The target, a TPR repeat family protein from Orientia tsutsugamushi (possibly a single domain of it): MQHIHNKGYVLSMYSEAIESCNLAIKYNPNCAEAYYRRGMILEKLGKHQEAVENLDIAIKYKPNFAEKLS

The starting binder, an antibody Fv: VH: EVQLVESGGGLVQPGGSLRLSCVASGLTIDDYIMSWVRQAPGKGLEWVSAIDSFSGMPYYSDSVKGRFTISRDSSMNTLYLQMDSLRVEDTAVYFCARYLLLFSSSSNRAVIFFDYWGQGTLVTVSS VL: QSVVTQPPSVSAAPGQKVTISCSGGSFGISYYYVSWYQQLPGTAPKLLIYDNNQRASGIPDRFSGSKSGTSATLDITGLQTGDEADYYCGTRGSTLFGTVFGGGTKLTVL

This is the structural model for those sequences.
């Protein structure tokens, strides 16, 4: 068993998750959840400034994002 | 009335483990980004960890990453901090806090701040 | 990583005005926003100001905040003995939901 394969598998999962977010944004450019999810993935990849930019966009489109919808 | 009540602090030896709890009332913790902030004796505030309201994804400061685990129990409306491999520098009062996230049109940014805080629980790591 | 700097202490008499500064080297305060917290002795912090100059609910207007360049200030006018506390500024940290706090300022009302 080689630990190197586990790292490559994890990176592939993040890449697929980002592509899914990109498609959601392409079909709905105002999809706050897609920007938020992409931001979370970017944060896990160490791309902190890009993560913050995606969070800003998510909250711009859904200002009450951190609160339960009434 | 919103209340956050921390418990589980105490004296522990270096390398030991401790689990903190924060019981919330007047708010549903699953609806908000919840956070732990600590304050070493005579020192300032330090952000420790947060858990988001959408996917339950955890976030950690570099000082605790790999040693601490944030989690929550929706049925008990309780936030947890599992602290493993404790060090002397982890000695602090640990506060549970609600993290608000708002979009500011004036700054054109998501603005983050802590609007409700618990009273804290003391963790002492000492030989 | 930029350190967020506050004076360690300030003092003034009742009824006077005090100004507490908060400054970062480059990234945090100059690029983002500042929040302010009051910590009365033996208690948890309490939110005073968010988004540079917005007062939290229930905070009297004798507390005010501002930000310019790499510096932010908290002004307290009409100083009361009950204002004696530690004051912290906070700004966005390096992680998505991280916050970096200043070292705190002890306000003494003489």
């Amino acid at each position: 068993m080689q630990h190197i394969h586990n790292k490559g598998y994890v990176l592939s999962m993040y890449s697929e998750a980002i592509e899914s977010c990109n498609l959601a944004i392409k079909y709905n450019p105002n999809c706050a959840e897609a920007y938020y999810r992409r931001g979370m993935i970017l944060e896990k990849l160490g791309k902190h400034q890009e993560a913050v930019e995606n969070l800003d966009i998510a909250i711009k489109y859904k200002p009450n994002f951190a609160e339960k919808l009434s | 009335e919103v209340q956050l009540v921390e418990s589980g602090g105490g004296l522990v030896q270096p390398g030991g483990s401790l689990r903190l709890s924060c019981v919330a009332s007047g708010l549903t913790i699953d609806d908000y980004i919840m956070s732990w902030v600590r304050q070493a004796p005579g020192k300032g505030l330090e952000w420790v960890s947060a858990i988001d309201s959408f996917s339950g994804m955890p976030y950690y400061s570099d000082s605790v990453k790999g040693r601490f685990t944030i989690s929550r129990d929706s049925s008990m409306n309780t936030l947890y901090l599992q602290m493993d491999s404790l060090r002397v520098e982890d000695t602090a009062v640990y506060f549970c806090a609600r993290y608000l996230l708002l979009f500011s049109s004036s700054s054109n940014r998501a603005v983050i701040f802590f609007d409700y805080w618990g009273q804290g629980t003391l963790v002492t790591v000492s030989s | 990583q930029s350190v967020v700097t506050q004076p360690p202490s300030v003092s003034a008499a009742p009824g006077q005005k005090v100004t507490i500064s908060c400054s970062g080297g480059s990234f945090g305060i100059s690029y983002y926003y500042v929040s302010w917290y009051q910590q009365l002795p033996g208690t948890a912090p309490k939110l005073l100001i968010y988004d540079n100059n917005q007062r939290a609910s229930g905070i009297p207007d004798r507390f005010s905040g501002s930000k310019s360049g790499t510096s932010a200030t908290l002004d307290i006018t009409g100083l009361q003995t009950g204002d004696e506390a530690d004051y912290y500024c906070g700004t966005r940290g390096s992680t998505l939901f991280g916050t970096v706090f200043g070292g705190g300022t002890k306000l003494t009302v003489l």

The site was largely helical. It offered nonpolar surface at Y36, M40, V52, L55 and I59, interspersed with E43, K44, H48, D56 and K60, and continued into a loop from P63 to L69. Binder residues are marked VH or VL here, and unmarked residues belong to the target. Numbering is sequential along each chain and follows no antibody scheme. All structures and outcomes were computed, and no affinity was measured.

Trial 1 made the substitution VH F103->D in CDR-H3, where the phenylalanine had rested against I59 and K60. Predicted affinity decreased sharply, and the variant could not be placed reliably on the target. A small, charged carboxylate was probably a poor cover for the hydrocarbon surface of I59, even with a lysine nearby.

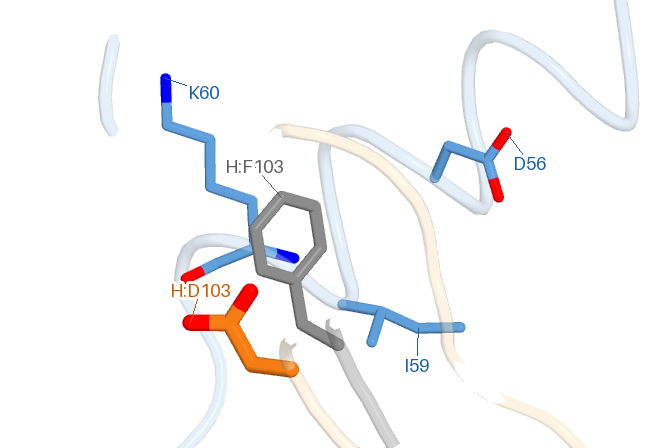
VH F103->D beside D56, I59 and K60, with the old side chain in gray, the new one in orange and target residues in blue. In every panel, a dashed line is a polar contact in that particular model; the text goes by what most predictions agree on, which may be fewer bonds.

In trial 2, VL R92->I replaced a CDR-L3 arginine that lay against V52. The result was a predicted loss, with no dependable binding geometry. Although isoleucine is a natural partner for valine, the arginine's reach or charge may have mattered more.

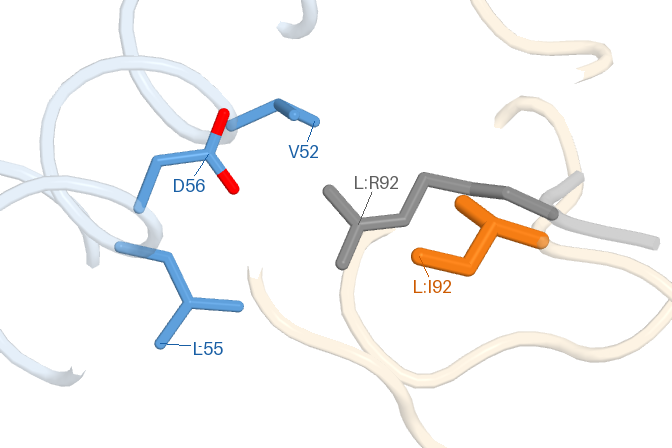
VL R92->I with target V52, L55 and D56.

Trial 3, VH L101->V, shortened a CDR-H3 side chain in contact with L55 and I59. Predicted affinity was essentially unchanged, and the substitution was not kept. Valine touched I59 and A66, apparently trading one nonpolar contact for another of similar worth.

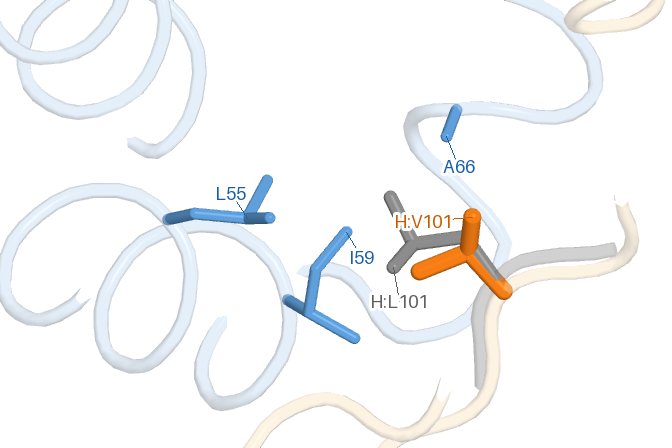
VH L101->V with target L55, I59 and A66.

Trial 4 paired VH P58->T with VH L101->F. The CDR-H2 proline had only grazed K44, while the leucine lay on L55 and I59. Predicted affinity decreased, and the new contacts could not be established. The ring may have crowded the helix, or CDR-H2 may have needed the proline's rigidity.

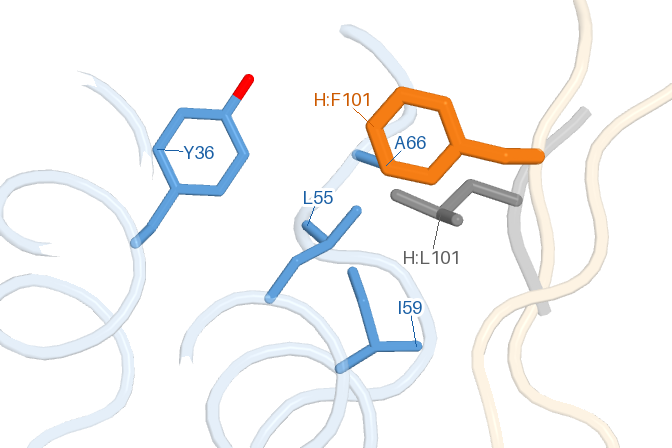
VH L101->F with target Y36, L55, I59 and A66.

In trial 5, VH D52->P exchanged a CDR-H2 aspartate that was hydrogen-bonded to Y36. A predicted loss followed, and the modelled complex was uncertain. Proline has no side-chain group to accept that bond and also restricts the backbone, so either effect could have been responsible.

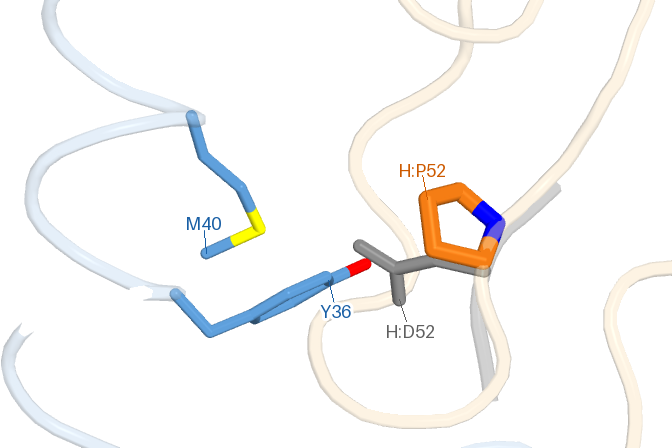
VH D52->P, laid onto the earlier design's pose, with target Y36 and M40.

Trial 6 combined VH F54->I, VH L101->I, VH F103->R and VH A110->P. VH F54 had touched Y36 and F65, VH L101 had touched L55 and I59, and VH F103 had touched I59 and K60. VH A110 had nestled against L55, D56 and I59, with a hydrogen bond from its backbone to D56. Predicted affinity decreased, and no trustworthy arrangement emerged. Proline lacks an amide hydrogen and may have broken the bond to D56, but no substitution could be blamed alone.

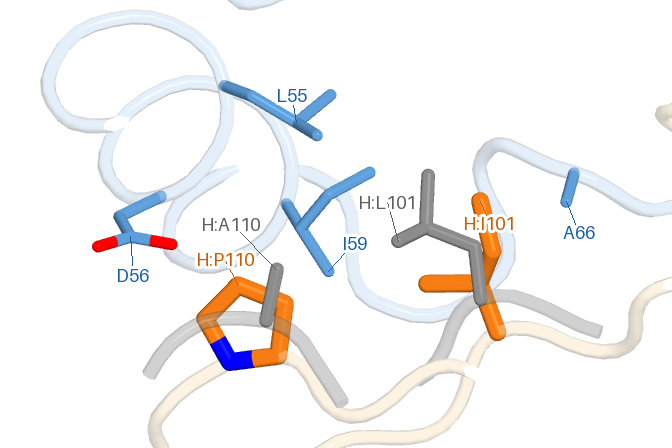
VH L101->I and VH A110->P, laid onto the earlier design's pose, with target L55, D56, I59 and A66.

Trial 7, still on the starting sequence, introduced VH L100->R at a CDR-H3 leucine that only brushed E67. This gave a predicted gain, and the variant became the working design. The arginine formed a salt bridge with E67. A long, positive side chain probably made use of a carboxylate to which leucine had little to offer.

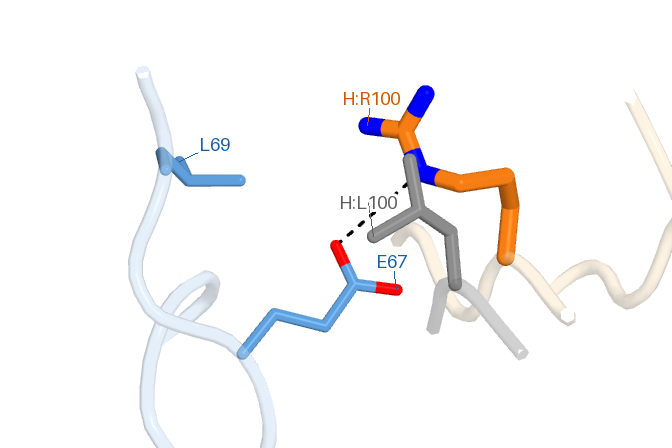
VH L100->R with target E67 and L69.

Trial 8 joined VH F103->R to VL S94->Y. The phenylalanine had covered I59 and K60, and the CDR-L3 serine had made glancing contact with H48. Predicted affinity increased, and both substitutions were carried forward. The arginine lay along I59 and P63 and hydrogen-bonded to the backbone of K60, while the tyrosine settled against H48. Nearby, VH L101 reached A66 and VH N108 reached K60, though VH A110 lost its packing against D56. Unlike the aspartate of trial 1, arginine could offer a hydrocarbon stem as well as a hydrogen-bond donor. That may have helped, but its share could not be separated from the tyrosine's.

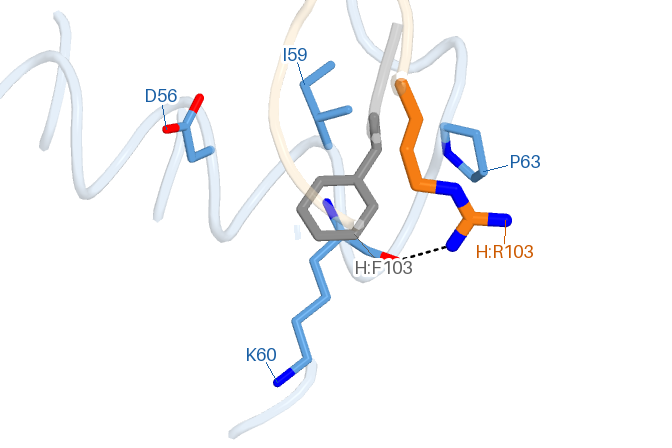
VH F103->R with target D56, I59, K60 and P63.

In trial 9, VL I29->S altered a CDR-L1 residue with no persistent contact with the target. The outcome was a predicted gain, and the serine entered the working design. It made no lasting contact either. However, VH D52 now pressed against Y36, VH Y59 hydrogen-bonded to the backbone of M40, and VH A110 packed against L55, while VL Y94 lost its packing on H48. An indirect effect on loop shape was possible, but the contacts did not establish a cause.

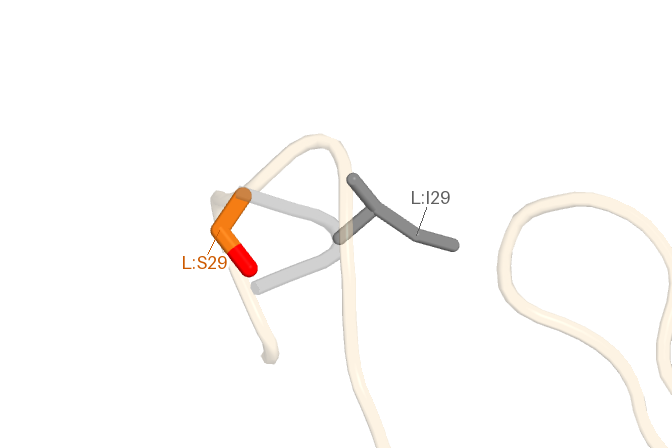
VL I29->S, with the old binder laid onto the new pose and no target residue close enough to draw.

Trial 10 made the substitution VL T95->D at a CDR-L3 threonine that leaned on H48. Predicted affinity decreased. The aspartate sat close to E43, and VH A110 lost its contact with L55. Repulsion between the neighboring carboxylates was the likely cause.

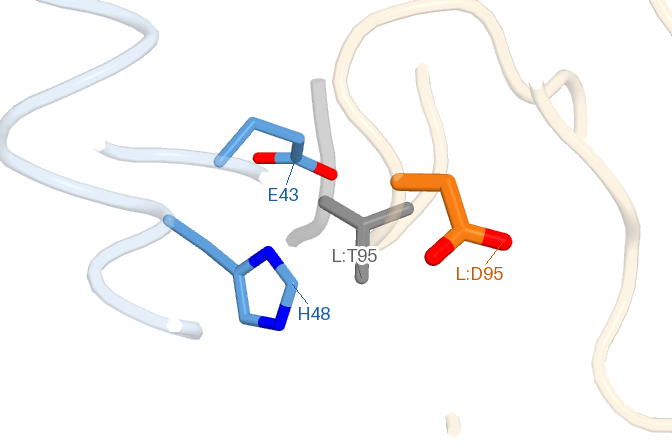
VL T95->D with target E43 and H48.

Trial 11, VH S105->P, changed a CDR-H3 serine that did not consistently touch the target. The prediction stayed about level, and the serine was retained. Proline likewise stayed clear of the target. VH F54 picked up E33 and VL Y31 picked up V52, while VH N108 let go of K60 and VL L96 of A51. These shifts may have offset one another.

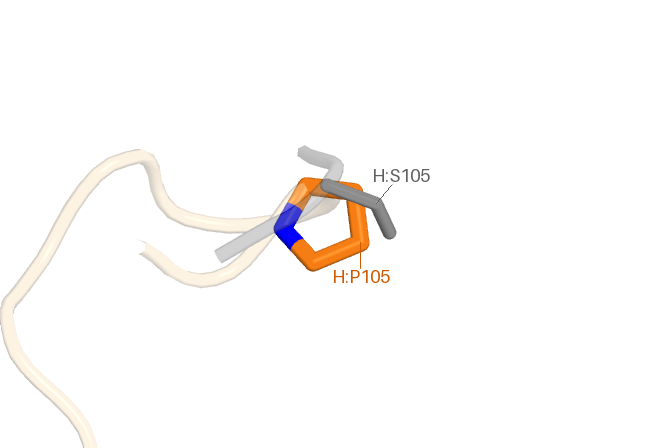
VH S105->P, with no target residue close enough to draw.

Trial 12 combined VH D52->I, VH R103->L, VH R109->P and VL Y31->L. The aspartate had hydrogen-bonded to Y36 and packed against it and M40. VH R103 had engaged I59, P63 and the K60 backbone, VH R109 had formed a salt bridge with D56, and the tyrosine had no stable partner. The predicted loss was large, and the variant had no reliable placement. None of the new side chains could form the former polar bonds, which plausibly contributed, though the individual costs were unresolved.

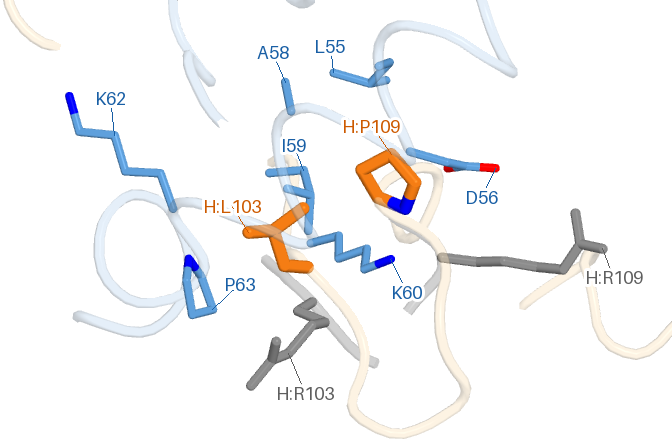
VH R103->L and VH R109->P, laid onto the earlier design's pose, with target residues including D56, I59, K60 and P63.

In trial 13, VH L102->A trimmed a CDR-H3 leucine that skimmed I59 and E67. There was no appreciable change in predicted affinity, and the working design stood. Alanine lightly touched I59 and P63. Elsewhere VH F54 met E33, VH L101 met Y36 and VH A110 met I59, while VH N108 left K60. The leucine's bulk seemed to contribute little.

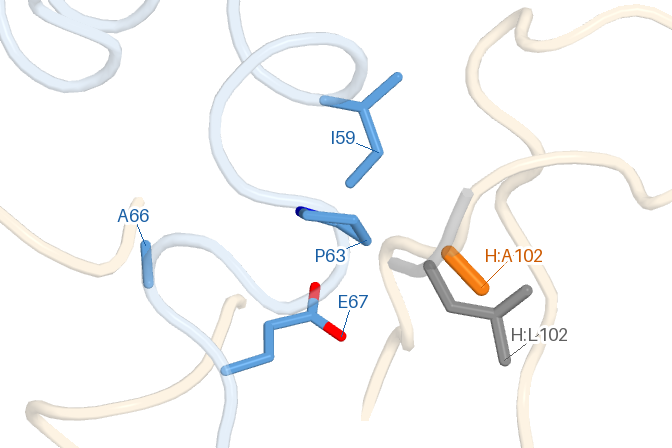
VH L102->A with target I59, P63, A66 and E67.

Trial 14 placed VH R98->P at the base of CDR-H3, where arginine had scarcely reached S70. Predicted affinity held roughly steady, and the substitution was not adopted. Proline had no regular target contact. VH A110 gained I59, while VH N108 lost K60 and VL L96 lost A51. The position was probably too peripheral to matter much.

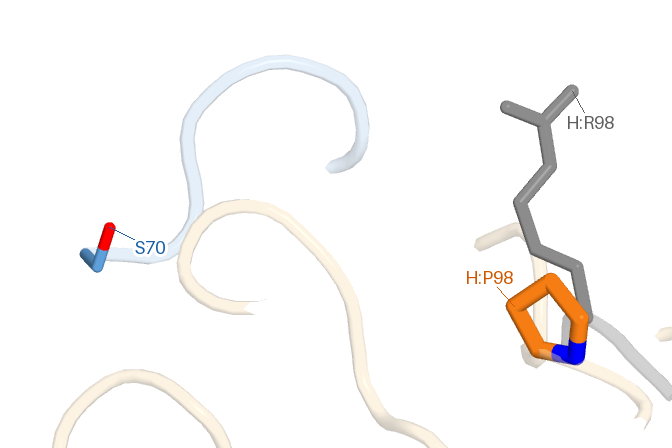
VH R98->P with target S70.

Trial 15 brought together VH F54->S, VH L101->I, VH Y116->F and VL F97->L. VH F54 had rested on Y36 and F65, VH L101 on L55 and I59, and VL F97 on M40, while VH Y116 had just reached S70. Predicted affinity increased, and all four were kept. VH I101 touched L55 and made a backbone-to-backbone hydrogen bond with F65. VH S54 only grazed Y36, VL L97 only grazed E43, and VH F116 had no lasting contact. New packing appeared between VH Y32 and A66, VH M57 and I41, and VH A110 and I59. Removing two bulky rings may have let the loops settle closer, but no single substitution could be credited. Indeed, VH L101->I had also been part of the predicted loss in trial 6.

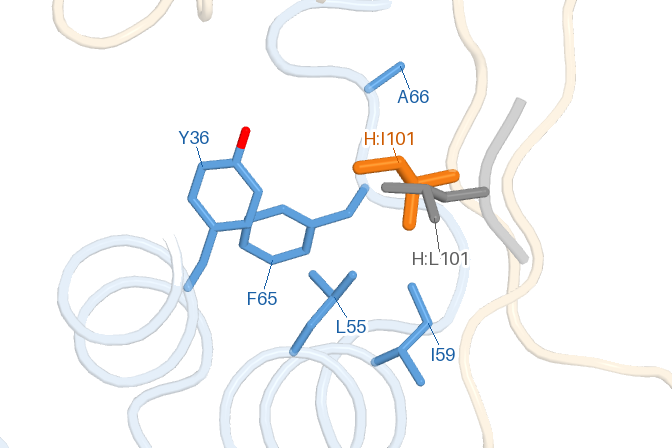
VH L101->I with target Y36, L55, I59, F65 and A66.

The variant from trial 15 was the best design overall: VH: EVQLVESGGGLVQPGGSLRLSCVASGLTIDDYIMSWVRQAPGKGLEWVSAIDSSSGMPYYSDSVKGRFTISRDSSMNTLYLQMDSLRVEDTAVYFCARYRILRSSSSNRAVIFFDFWGQGTLVTVSS VL: QSVVTQPPSVSAAPGQKVTISCSGGSFGSSYYYVSWYQQLPGTAPKLLIYDNNQRASGIPDRFSGSKSGTSATLDITGLQTGDEADYYCGTRGYTLLGTVFGGGTKLTVL

It carried VH F54->S, VH L100->R, VH L101->I, VH F103->R and VH Y116->F, together with VL I29->S, VL S94->Y and VL F97->L. Its predicted gain over the start was large, although the interface was modelled with only moderate confidence.

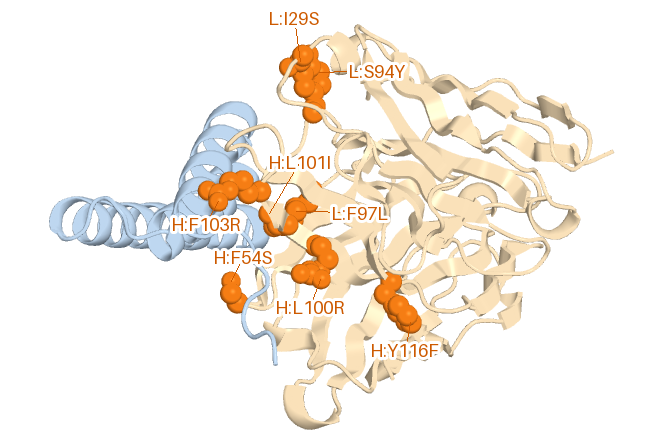
The whole final complex, with the target in pale blue, the binder in pale orange and side chains that differ from the start as orange spheres.

Against this target, the predictions favored modest aliphatic side chains over the patch formed by V52, L55 and I59. VH I101, VH A110 and VL L96 supplied them, and their backbones hydrogen-bonded to F65, D56 and E43, respectively. Around this core they favored arginines, with VH R109 paired with D56, VH R103 lying across I59 and P63 while bonding to the target backbone, and VL R92 against V52. Arginine was also favored at VH 100, although in the final model it rested on A66 and its earlier salt bridge with E67 was no longer seen. In CDR-H2, the favored design kept a hydrogen-bond acceptor for Y36 at VH D52, a flexible nonpolar side chain against Y14, I41 and K44 at VH M57, and a tyrosine bonded to the M40 backbone at VH Y59.

The predictions disfavored aspartate at VH 103 beside I59 or at VL 95 beside E43, isoleucine at VL 92, and proline at VH 52. Phenylalanine at VH 101 and proline at VH 109 or VH 110 were also suspect, though tested only in combination. Proline was tolerated at VH 98 and VH 105, where the loop had little or no contact with the target.